# Side-chain choices in a minibinder against an actinomycete SCP domain protein

A proline, the second of an adjacent pair in a loop, marks the site considered here on a bacterial SCP orthologue domain-containing protein from Actinomycetes. The site also takes in the strand that follows and the target's N-terminal segment.

Target sequence: MPVRLRPADPDDVAEALERLAAGAEERADLRLLVKHFLAVLDQRAPGASVEVRVPPYAAVQVIPGVRHTRGTPPAVVETDGATWIALATGALTWAEAEDAGRVSASGQRADLGPHLPLT

Starting minibinder, 83 residues: MTLKIRVGNYTYIIKKAKSGNFFVSVYEGEDEKPTAIFFVENDDGKHTLHNLYSEDDDSPEVIEFMKEIIRLMREYFGIEVEQ

Modelled complex:
């Protein structure tokens, strides 16, 4: 049985965030942080109404709500690792990410704003 | 483009993105939530497979999902995918 994403060790998260703030963009740090914050979102807002994709690192289905199970897929949010981490930490608001074209959202209810930041 | 293939008790939904990358969702039985999500990254024609949903790439179920995805990518898209 596959194991779900779990939040990372808080010390590892803090260290990865410090390296990122210092200008490093190590792929391992991006992977750890993306997985961490998606796991936090999954814990805070469990559900299947929105699929959040942050390739190549991770994806989850989250957020309670009405599912469109009559042949309609969940809403999809796709973004890159840097943007996801900025949203998760509050360095970027959802509205700013939308205005900048840094998120791709399909479906009428793919708004993560109410769930951000995750710190 | 979306390909939907049933293999045993699993349904594989493969979606090609504009970038030439692919997302693969695997559903067990009639479950509403995918049991696994994978990403096929196209790096200048070289394709690699990433498990997006689980930390555990060593489970027997995940190994079988990856093998089946590699077969489906070859059969339906002519793409050789590396793990």

Every structure and effect on binding described here is predicted by computation rather than measured. Each variant is made from the running best, initially the starting design, and compared with it.

## 1. E61M

E61M is expected to leave affinity about the same. In the binder's first helix, Glu61 only grazes target Met1, whereas methionine rests against both Met1 and Pro2. The added nonpolar contact brings no evident benefit, and the starting design stays.

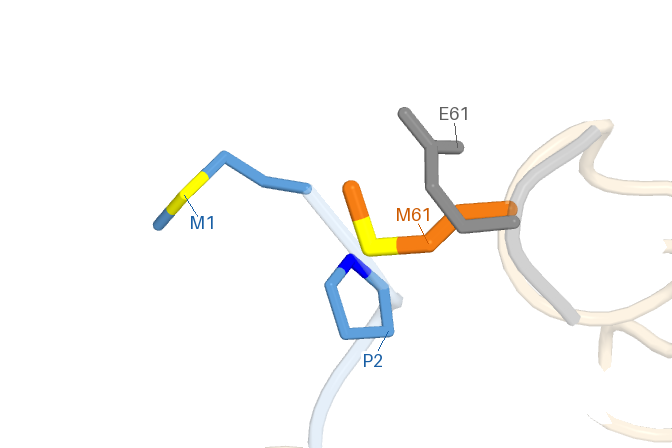
E61M, with the old side chain in gray, the new one in orange, and target Met1 and Pro2 in blue. The close-ups each come from a single predicted structure, whose polar contacts are dashed; the text goes by what most predictions agree on, which may be fewer bonds.

## 2. S54F

S54F is strongly favored by the calculation. Ser54, in a binder loop, touches target Pro2 and hydrogen-bonds to the Val3 backbone. Phenylalanine gives up that bond but lies against both Pro2 and Arg4, whose ring and long side chain probably suit a broad aromatic face.

Binder Thr35 also gains hydrogen bonds to target Arg4, and binder Tyr53 settles against the same arginine, while the salt bridge from binder Glu41 to target Arg27 is lost. This variant becomes the running best.

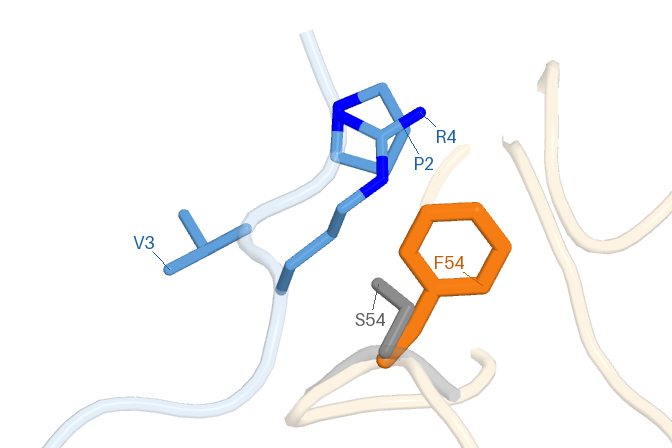
S54F beside target Pro2, Val3 and Arg4.

## 3. L52A

L52A is expected to reduce affinity sharply. The binder's loop residue Leu52 spans target Pro56, Tyr57, Ala58 and Ala59. Alanine keeps the backbone hydrogen bond to Ala59 but packs only against Ala58, probably leaving this nonpolar patch poorly covered. Binder Glu55 also loses its salt bridge to target Lys35. Leucine is retained.

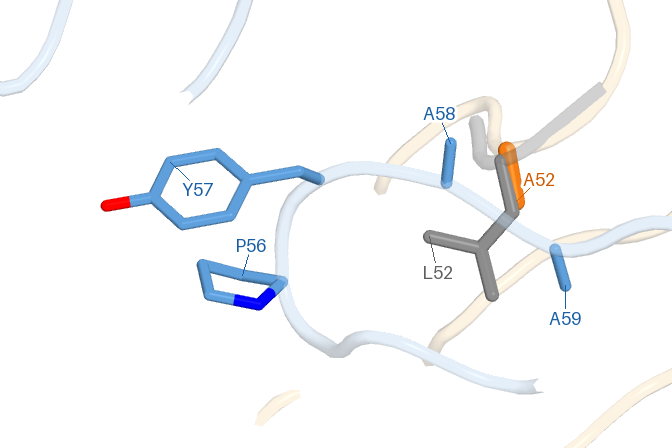
L52A with target Pro56, Tyr57, Ala58 and Ala59.

## 4. E61N

The calculation disfavors E61N. In the running best, binder Glu61 touches target Pro2, and asparagine does too. Since uncharged methionine is tolerated in the starting design, charge alone is an unlikely explanation. The loss of the salt bridge between binder Glu55 and target Lys35 may contribute. Glu61 stays.

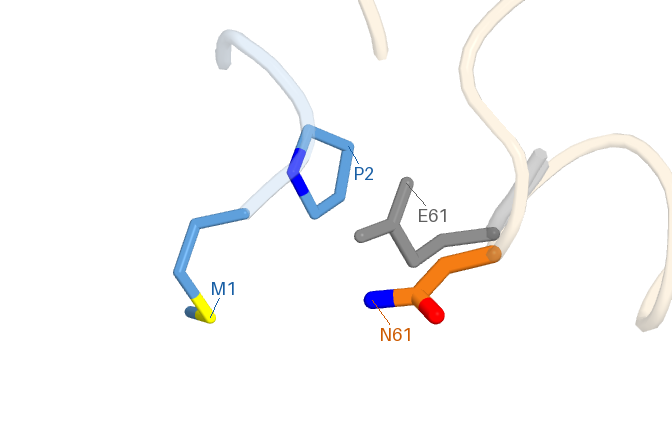
E61N near target Met1 and Pro2.

## 5. N51R

The N51R variant is expected to be a weaker binder. At this position in the binder's fifth strand, both residues merely brush target Tyr57, so the cost is probably indirect. Binder Phe54 leaves target Arg4, Thr35 loses its side-chain hydrogen bond to that arginine, and Tyr53 loses its backbone pairing with target Leu5. Binder Asp57 gains a hydrogen bond to the target's Val3 backbone, but the substitution is dropped.

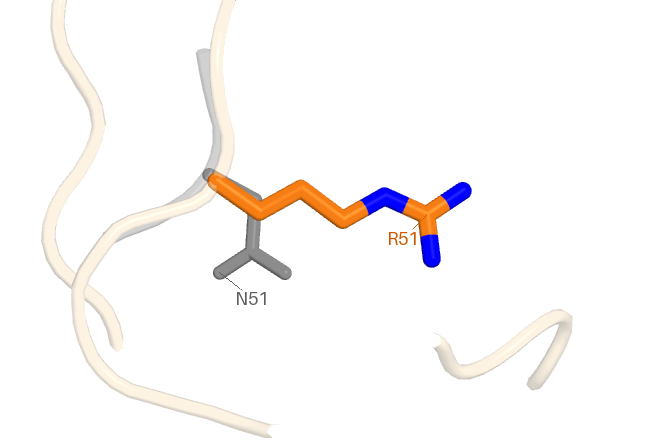
N51R, with no target residue close enough to be drawn.

## 6. E55Y

E55Y is disfavored by the calculation. From its binder loop, Glu55 contacts target Val3 and Leu5, hydrogen-bonds to the Arg6 backbone, and holds Lys35 through both a salt bridge and a backbone hydrogen bond. Tyrosine preserves the backbone pairing with Val3 and lies against Leu5 and Arg6, but forfeits the other polar links. Ring packing seems a poor replacement for them, and Glu55 remains.

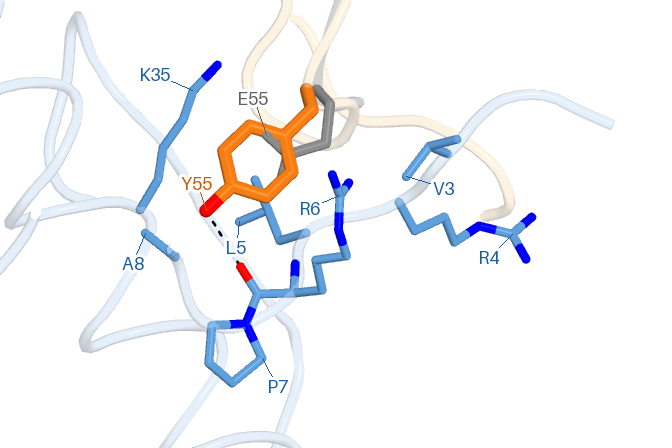
E55Y with target Val3 through Ala8 and Lys35.

## 7. F54V

With F54V, a much weaker binder is expected. Valine still meets target Pro2 but falls short of Arg4. Binder Thr35 loses its hydrogen bonds to that arginine, binder Lys33 brings a like charge near it, and binder Tyr53 unpairs from target Leu5. Taken with serine, this suggests that position 54 needs the reach of a large side chain, beyond simple hydrophobicity. Phe54 is kept.

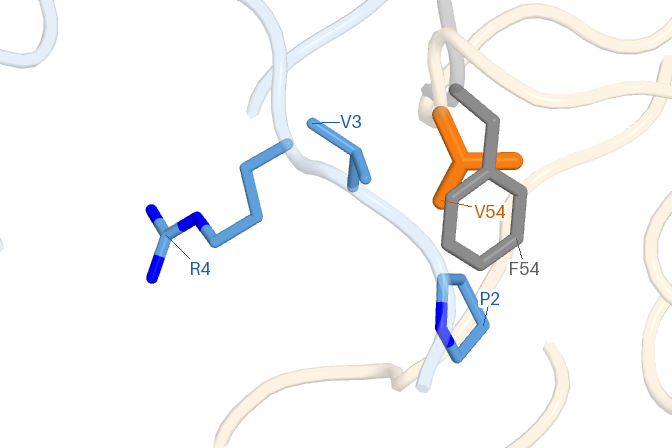
F54V beside target Pro2, Val3 and Arg4.

## 8. F23E

F23E is expected to reduce affinity. Phe23, on the binder's third strand, rests on target Arg53 and Pro55. Glutamate trades that packing for a salt bridge to Arg53, but also sits near target Glu78. Contacts shift elsewhere too, with binder Lys33 and Pro34 losing links to target Gln61. Lost packing and repulsion between the acids plausibly outweigh the new ion pair, and the running best is unchanged.

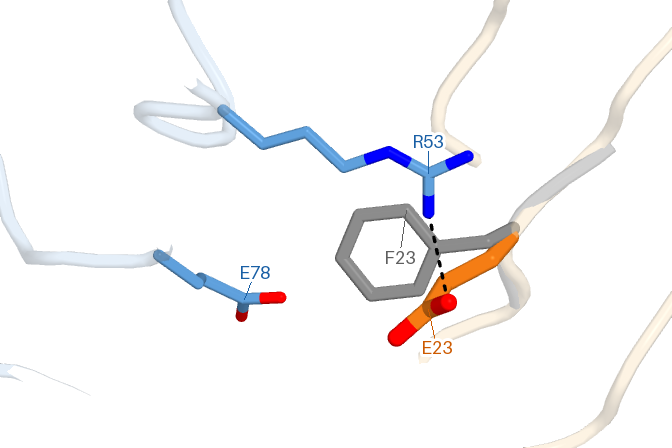
F23E with target Arg53 and Glu78, the old binder superposed on the new pose.

## 9. D31E

The calculation is indifferent to D31E. Asp31, in a binder loop, makes only glancing contact with target Arg70, and the longer glutamate finds no lasting partner. The position appears peripheral, and aspartate stays.

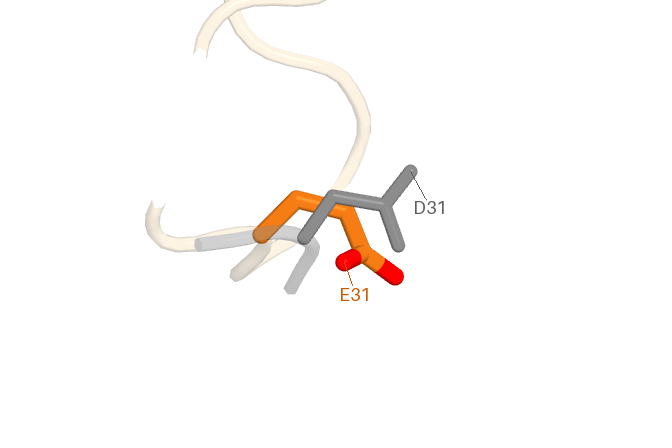
D31E, with no target residue near enough to show.

## 10. L52I

L52I is strongly disfavored by the calculation. Isoleucine keeps the contacts with target Tyr57 through Ala59, including the backbone hydrogen bond, but like alanine it misses Pro56. Binder Thr35 and Tyr53 also lose their hydrogen bonds to target Arg4 and Leu5, respectively. The two isomers differ in where they branch, so shape is the likely issue. Leu52 stays.

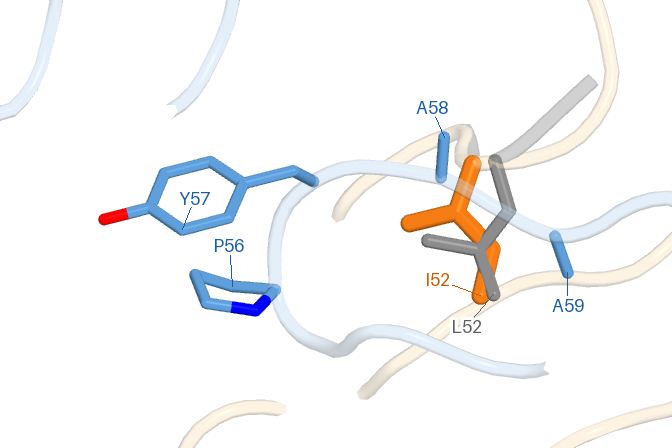
L52I against target Pro56 through Ala59.

## 11. F23D

A weaker binder is expected from F23D. Aspartate touches target Arg53 and forms a salt bridge with it, but leaves Pro55 and approaches the like charge of Glu78. Binder Thr35 also loses its bonds to target Arg4. Both acids thus suggest that this patch of mixed charge prefers a neutral ring, and Phe23 is retained.

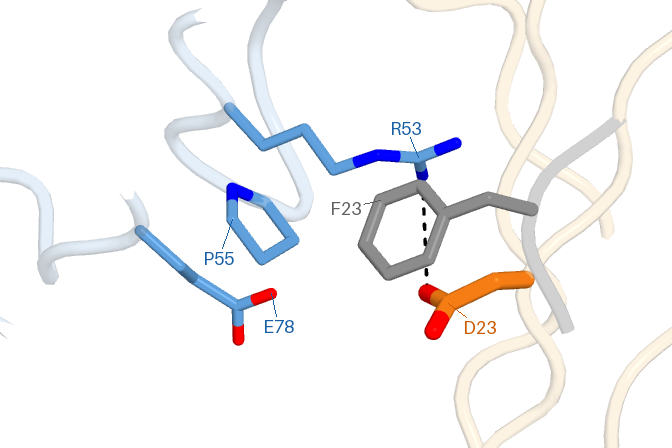
F23D with target Arg53, Pro55 and Glu78.

## 12. T35D

T35D leaves the expected affinity essentially unchanged. Thr35, on the binder's fourth strand, hydrogen-bonds to target Arg4 through both backbone and side chain, while aspartate hardly reaches it. New packing, including binder Ile37 on target Glu51 and binder Phe54 on target Val3, may compensate. Alternatively, those bonds may be worth little, which cautions against blaming their loss in other variants. Threonine stays.

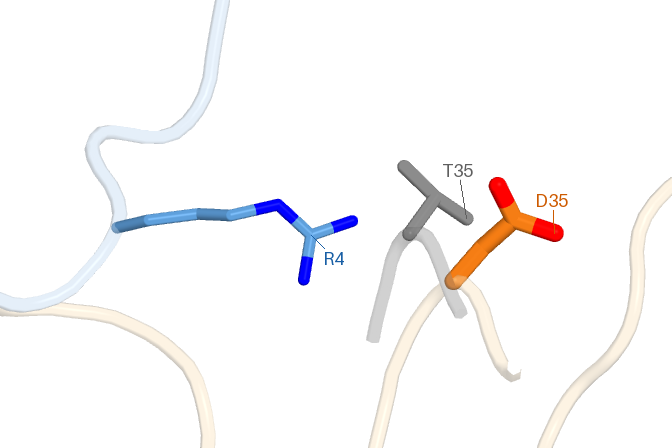
T35D beside target Arg4.

## 13. K4E

K4E is neither favored nor disfavored by the calculation. On the binder's first strand, neither lysine nor glutamate has a persistent target contact, which probably explains why the charge reversal is tolerated. It is not carried forward.

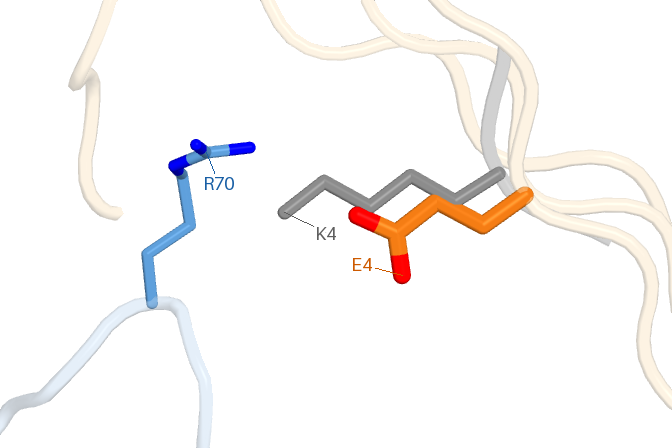
K4E with target Arg70.

## 14. S59D

S59D is expected to enhance affinity. Serine and aspartate both lie against target Pro2 from this binder loop, so the contacts do not explain the gain. A carboxylate might suit the target's nearby amino terminus or stabilize the start of the binder's helix. Asp59 joins Phe54 in the running best.

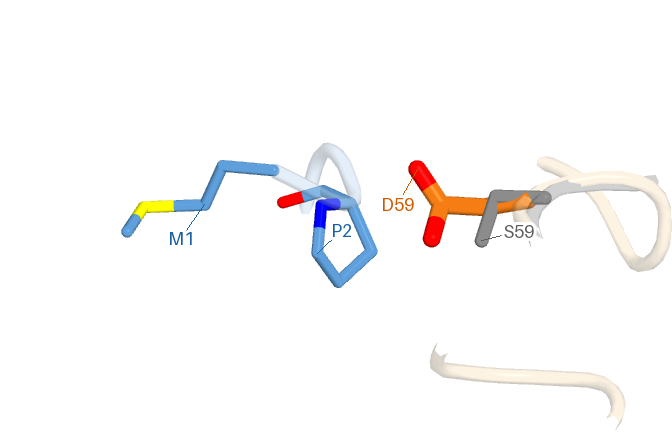
S59D near target Met1 and Pro2.

## 15. L52I

L52I, now made alongside Asp59, is expected to reduce affinity. Isoleucine again misses target Pro56, and the hydrogen bonds from binder Thr35 and Tyr53 again disappear. Binder Thr11 and Ile13 pick up contacts with target Arg70 and Gly71, apparently without making up the difference. The running best keeps leucine.

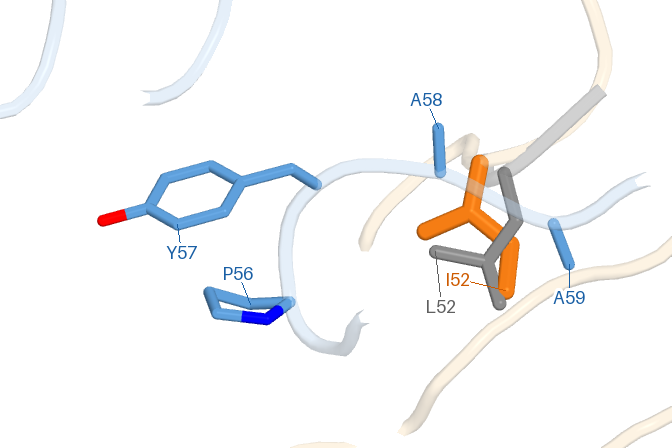
L52I with target Pro56, Tyr57, Ala58 and Ala59.

## 16. Y53S

The Y53S variant is expected to be a much stronger binder. Tyr53, in the binder loop between Leu52 and Phe54, contacts target Arg4 and Val60 and pairs with the Leu5 backbone. Serine only skims target Arg4, Leu5 and Ala59, while binder Ile37 gains packing against target Glu51.

These contacts do not account for so large a gain. One possibility is that a small side chain relieves crowding and lets its neighbors sit more comfortably. The substitution is carried forward.

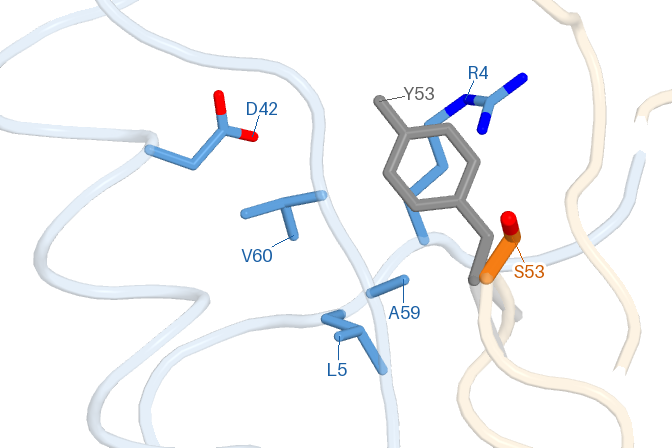
Y53S among target Arg4, Leu5, Asp42, Ala59 and Val60.

## The resulting design

The overall best combines Y53S, S54F and S59D. The calculation strongly favors it over the starting design, and its interface is predicted with confidence.

Final sequence: MTLKIRVGNYTYIIKKAKSGNFFVSVYEGEDEKPTAIFFVENDDGKHTLHNLSFEDDDDPEVIEFMKEIIRLMREYFGIEVEQ

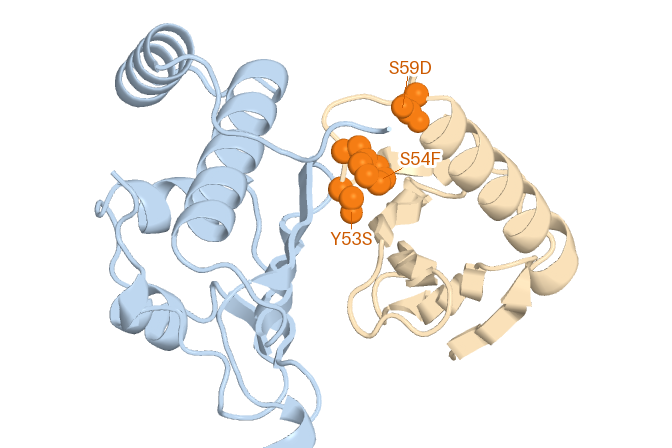
The whole final complex, with the target in pale blue, the binder in pale orange, and side chains that differ from the start as orange spheres.

## What this target wants from a binder

The predictions favor an interface built around binder positions 52 to 55. Leucine at 52 covers target Pro56 through Ala59, a small serine suits 53, and phenylalanine at 54 spans target Pro2 through Arg4. Glutamate at 55 supplies hydrogen bonds, although its salt bridge to target Lys35 is absent from the final model. Aspartate is preferred at 59, where in that model it hydrogen-bonds to the backbone of target Met1.

Beyond this loop, the predictions favor binder Phe23 against target Arg53 and Pro55. Binder Lys33, Pro34, Ile37, Phe39, His50 and Val62 also make contact, but their preferences are untested. Binder positions 4, 31 and 35 tolerate the substitutions tried.

The calculation argues against shortening or β-branching at 52, small residues at 54, tyrosine at 53 or 55, acids at 23, arginine at 51 and asparagine at 61. Overall, it favors well-fitted side chains over simply adding contacts or salt bridges.